# A nanobody against an Alba-like domain from Ogataea

A helix-borne glutamine, able both to donate and to accept hydrogen bonds, sits beside a run of hydrophobic side chains at this site. The target is a DNA/RNA-binding protein Alba-like domain-containing protein from Ogataea, and the binder is a nanobody. All structures and outcomes here are computed from modelled interfaces, not measured.

Target: MDEAVLKHLQRVPNLEQVVVRKNDGIKEKLDVLLSKCEQTPANIVLMAENEGIQKLLTIVEIMKRKHPTHQQFNKLTYREKSREASGPQDELRLQKPIKMPILYIYLHIGTDDSKTIDMDELKSQLADADWSCQSSSN

Starting nanobody: QVQLQESGGGLVQPGGSLRLSCAASGSISSIDIMGWYRQVPGKERELVATIFSNGNTYFADSARGRFTISRGNAKNTVYLQMNNLKPEDTAVYYCWSFSVRSGVGITWGQGTQVTVSS

Predicted complex (target, then binder):
């Protein structure tokens, strides 16, 4: 995961980092993630690139159904990737940088009765860093 | 809020083609991702295709080479062109959208039935 993005969450205790890849099994990945939620509050940052983003979204929606008490923060970024083009024939092509989408989702799951996190302060810091808090409305 | 409406489903013969449409309305200016899932009764939903606001597209292996996904003019409509349809493509097809902005997350359509049968 991008170190600069993780710094936004550096004050979150026991932060679990999970990458969701195109080829991951949804059930297998979900089982691992749910085991991390057995002790609440659970703090998980998930990341996916390109085709993995759809799988990430599917997994997160399933997790939220299993854990109605949650907060979700989203950050969509893009990484520029140069086209691999060299030689004279590539001069005739449109030379456009490929932007690879990268989605970060931070989930806070469960109640924090011990107030290990100042959630209002965290929300403000995340908003300043272009994270968006997702509404809990259905 | 975003509302999604699918259309274009129906009955088609194997080898035939269908074009599904998904029209988004409401607070659509912040939609970052749109796509299609399908569900066969008794099975989990399966990813079909996705399109991002930057134009990138992605397909499930079962759809690659046979399906295409595109956006309409004002970026509030998404099309799924399905060619060389097979009986295993029979399912309810759901449009979905995702926005990273506050107050709008993932939204699902109501679904449209596609049936591929001789």

Numbering runs sequentially along each chain, not by an antibody scheme. That glutamine is target Gln54, facing the nanobody's Leu47, Thr50 and Trp96. Edits always refer to the nanobody, and each candidate is made from, and compared with, the best design so far.

## CDR2 and the target's Lys99–Pro101 strand

Taken together, Phe52Met/Asn56Pro/Tyr58Gly appear to disfavor binding in the model. Met52 keeps target Pro101 and reaches Leu76 and Tyr78, but leaves Ile53. Pro56 cannot donate the hydrogen bond Asn56 made to the backbone of target Lys99, and Gly58 gives up the tyrosine's hold on target Asn50 and Glu51. The pose also shifts, so blame is hard to assign.

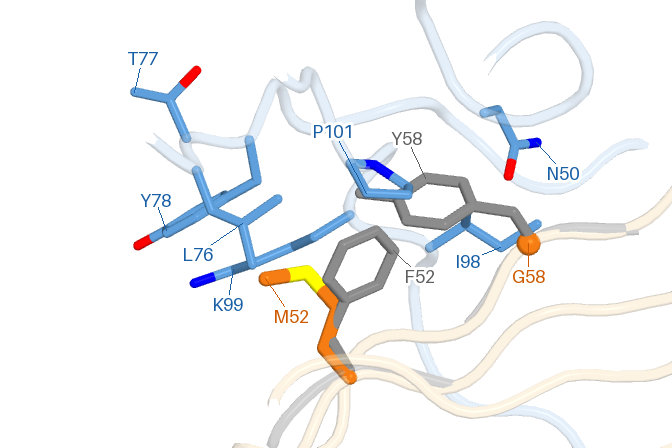
Phe52Met and Tyr58Gly near target Asn50, Leu76 and Pro101, with the old binder laid onto the new pose; old side chains are gray, new ones orange and target residues blue. In every panel, a dashed line is a polar contact in that particular model; only those that persist from model to model count as bonds in the text.

The binder bearing Asn56Trp/Tyr58Ile/Val104Glu is predicted to stick far better than the starting design. Trp56 trades the Lys99 bond for one to target Asn50 and spreads across Ile98 through Pro101. Ile58 still lies against target Asn50 and Glu51, without the tyrosine's hydrogen bond, while Glu104 in CDR3 only grazes target Gln134. No edit can be credited individually, and all three carry forward.

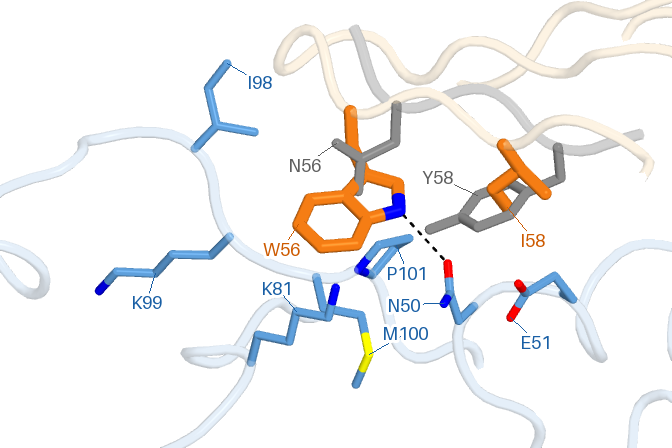
Asn56Trp and Tyr58Ile beside target Asn50, Glu51 and Ile98 through Pro101.

If the binder undergoes Asn54Trp/Phe98Trp/Gly103Thr, its complex is expected to form more readily. Trp54 preserves the bond to the target's Lys99 backbone and exchanges Tyr78 for Leu76, Lys99 and Pro101. Trp98 keeps target Leu57 and Leu103 and reaches Asn74, while Thr103 brushes target Ser135. Larger rings may cover this largely nonpolar surface better, though the edits are not separated. All three are kept.

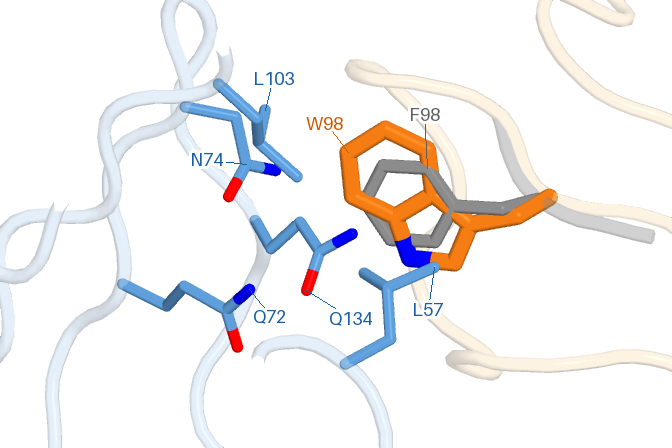
Phe98Trp among target Leu57, Gln72, Asn74 and Leu103.

Asp32Asn/Trp56Asp/Ser99Gln is probably far looser than the best design so far, and the model cannot place it reliably. Previously, Asp32 touched target Leu76, Trp56 covered the Ile98–Pro101 stretch, and Ser99 hardly met the target. Burying a carboxylate at position 56 could be costly, but that is a guess.

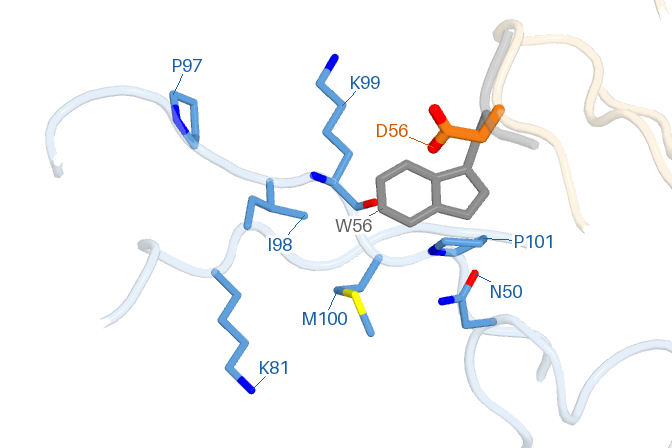
Trp56Asp with target Asn50 and Ile98 through Pro101.

## CDR3 and the surface around target Asn74

Taken on its own, Ser99Asn appears to favor binding in the model. Ser99 skimmed target Asn74 and Gln134, yet Asn99 makes no lasting contact. Elsewhere, binder Ile33 gains target Leu76, Glu44 gains Ile62, and the Leu47 backbone bonds to Gln54, while Trp96 and Val100 lose some contacts. The effect may be indirect, through the loop's conformation. Asn99 is retained.

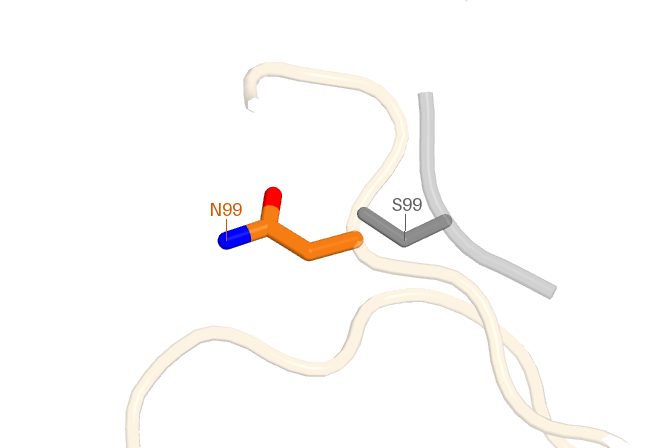
Ser99Asn, with no target residue close enough to be drawn.

The binder bearing Trp98Tyr is predicted to stick less well than the best design so far. Tyr98 keeps target Leu57 and hydrogen-bonds to Gln72, Asn74 and Gln134, but loses Leu103. The Ile33, Glu44 and Leu47 contacts just gained also vanish. Polar groups already bond to water, so the new bonds may not repay the lost nonpolar burial.

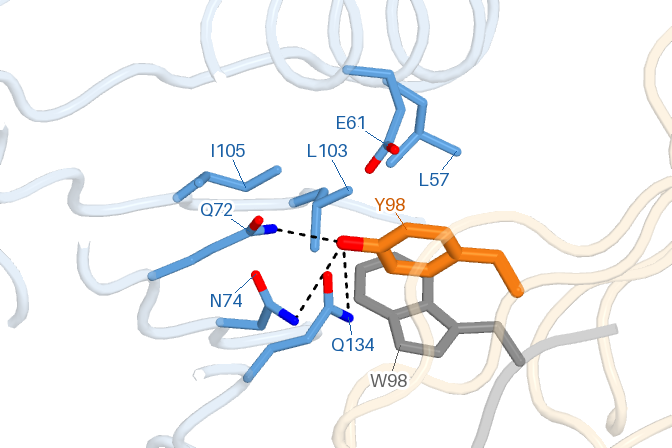
Trp98Tyr among target Leu57, Gln72, Asn74, Leu103 and Gln134.

If the binder undergoes Thr50His/Phe52Met/Val100Asn, the complex is expected to form less readily. His50 still meets target Gln54 but lacks the threonine's hydrogen bonds. Met52 retains only target Pro101, dropping Ile53 and Leu76. Asn100 merely skirts target Asn74 and Leu76, where valine sat snugly, and loses the backbone bond to Ser132. Any of these losses could matter.

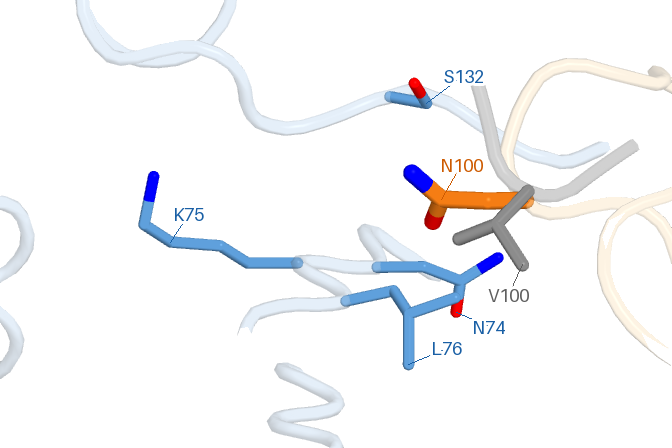
Val100Asn near target Asn74, Lys75, Leu76 and Ser132.

Thr103Phe is probably indistinguishable in predicted binding from the best design so far. The backbone-to-backbone bond with target Ser135 survives and the ring settles against Cys133 through Ser135, while binder Val100 loses its bond to target Ser132. Extra bulk along this loop seems to buy nothing overall, and Thr103 stays.

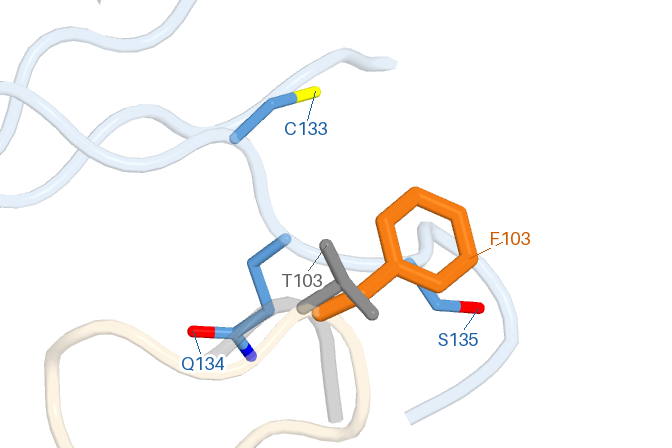
Thr103Phe beside target Cys133, Gln134 and Ser135.

## The patch of target Ile53, Leu76 and Pro101

Taken together, Phe52Leu/Trp96Tyr/Gly105Thr appear to disfavor binding strongly in the model. Leu52 holds target Leu76 and Pro101 but falls short of Ile53, and Tyr96 only brushes target Leu57, which tryptophan covered. Thr105 adds contact with target Gln134 and a hydrogen bond to Asn138, apparently too little to offset the thinner hydrophobic packing.

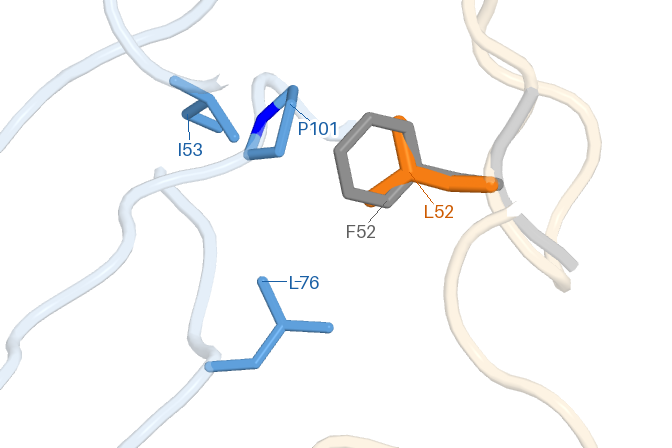
Phe52Leu facing target Ile53, Leu76 and Pro101.

The binder bearing Phe52Arg is predicted to stick far worse than the best design so far, with no dependable pose. This single edit isolates position 52. Phenylalanine bridged target Ile53, Leu76 and Pro101, and a charged guanidinium presumably pays heavily to shed water among such nonpolar neighbors.

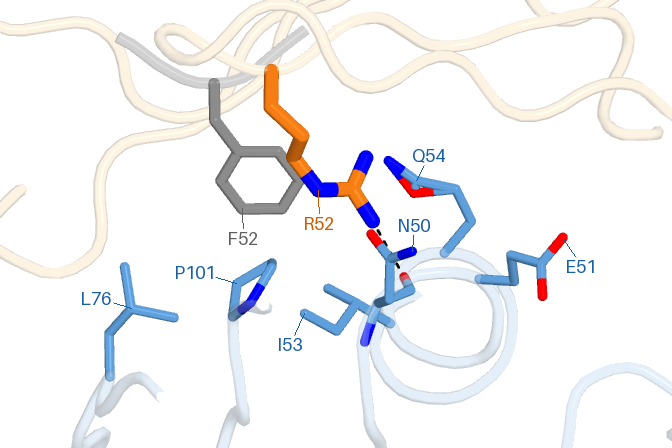
Phe52Arg with target Ile53, Gln54, Leu76 and Pro101.

If the binder undergoes Ile33Leu/Phe52Pro/Thr103Pro, the complex is expected to form much less readily. Leu33 meets target Leu76 as isoleucine did, but Pro52 reaches only target Pro101. Pro103, which has no backbone NH, loses the main-chain bond to target Ser135. The pose moves too, and either proline could be distorting its loop.

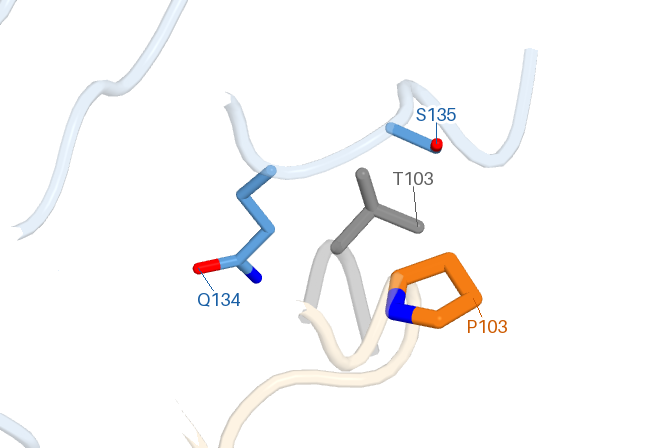
Thr103Pro near target Gln134 and Ser135, with the old binder laid onto the new pose.

Phe52Tyr/Trp98Phe/Thr103Arg is probably far looser in the model than the best design so far. Although it adds only a hydroxyl, Tyr52 loses target Ile53 and Leu76, keeping Pro101. Phe98 holds target Leu57 and Leu103 but not Asn74, and Arg103 preserves the backbone bond to target Ser135. The two aromatic swaps are the likelier causes, though neither is isolated.

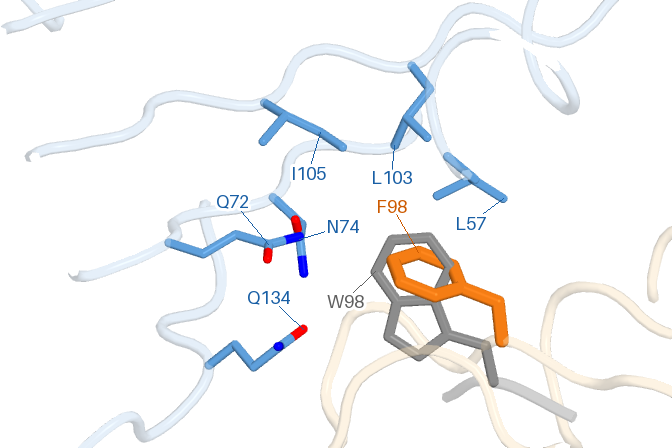
Trp98Phe among target Leu57, Asn74 and Leu103.

## CDR2 and the target's Asn50–Gln54 stretch

Taken on its own, Trp56Ala appears binding-neutral in the model. Alanine gives up the bond to target Asn50 and the packing from Ile98 through Met100, keeping only Pro101. The contacts do not explain this tolerance. Trp56 stays, but its ring looks dispensable here, so the earlier gain may have come from Ile58, Glu104 or the removal of Asn56.

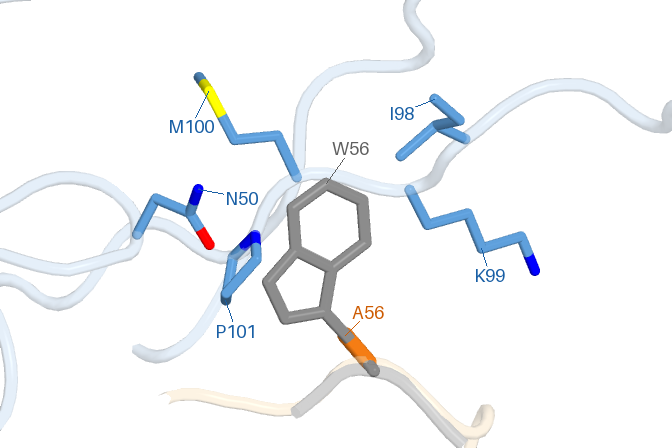
Trp56Ala beside target Asn50 and Ile98 through Pro101.

The binder bearing Ile33Ser/Phe52Ile/Trp54Leu is predicted to stick far worse than the best design so far, and its placement is uncertain. All three original side chains touched target Leu76, both rings met Pro101, and Trp54 bonded to the target's Lys99 backbone. Shrinking them together plausibly dismantles one hydrophobic cluster.

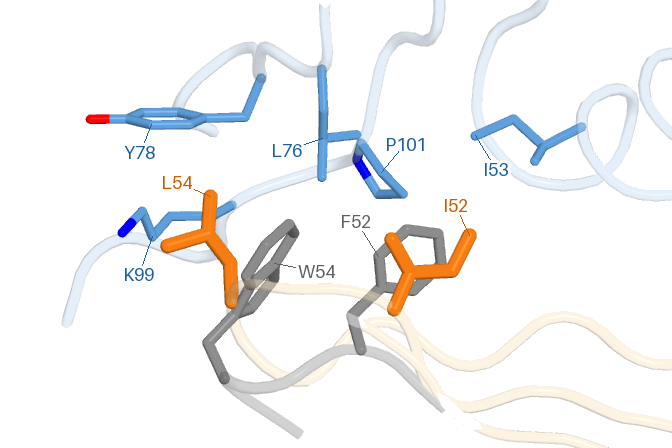
Trp54Leu and Phe52Ile near target Ile53, Leu76, Lys99 and Pro101, with the variant laid onto the earlier design's pose.

If the binder undergoes Asp32Pro/Thr50Asn/Ser102Asn, the complex is expected to form less readily. Pro32 still meets target Leu76, and Asn102 stays as marginal to target Ser132 and Cys133 as serine was. The binder's new Asn50, however, loses the threonine's packing and bonds with target Gln54, and binder Leu47 loses its bond to Gln54 and its contact with Leu57. That makes position 50 the leading suspect.

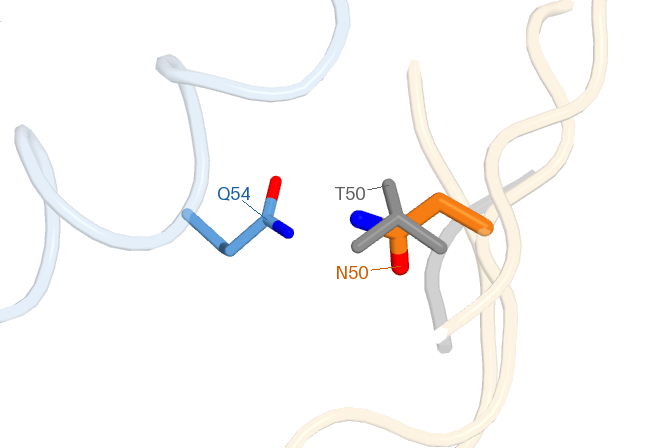
Thr50Asn beside target Gln54.

## What the target wants

The best design overall carries Asn54Trp/Asn56Trp/Tyr58Ile/Phe98Trp/Ser99Asn/Gly103Thr/Val104Glu. It is predicted to bind far better than the start, with a confidently modelled interface.

Final nanobody: QVQLQESGGGLVQPGGSLRLSCAASGSISSIDIMGWYRQVPGKERELVATIFSWGWTIFADSARGRFTISRGNAKNTVYLQMNNLKPEDTAVYYCWSWNVRSTEGITWGQGTQVTVSS

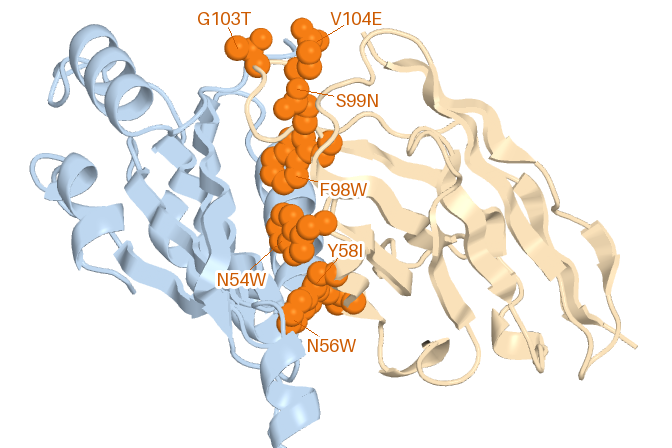
The final complex, with the target pale blue, the binder pale orange and side chains that differ from the start as orange spheres.

The predictions favor hydrophobic coverage of two neighboring patches. Binder Phe52 spans target Ile53, Leu76 and Pro101, flanked by Ile33 and Trp54. Every candidate replacing it fares worse, although only arginine is tested alone. Binder Trp96 and Trp98 cover target Leu57, with Trp98 extending to Asn74 and Leu103, and tyrosine at 98 is a poorer choice despite its hydrogen bonds.

Around these patches, the models favor a small hydroxyl-bearing Thr50 against target Gln54, aliphatic residues at binder positions 58 and 100, and Asn99 for reasons that seem indirect. At the rim, binder Glu44, Asp61 and Arg64 form salt bridges with target Arg65, Lys22 and Glu51 respectively, though no candidate tests them.

Binder position 56 tolerates alanine and position 103 phenylalanine, so added contact there is not in itself a predicted gain. The things to avoid are charge at 52, smaller or more polar side chains over the hydrophobic patches and, more tentatively, aspartate at 56 or proline where the backbone bonds to the target.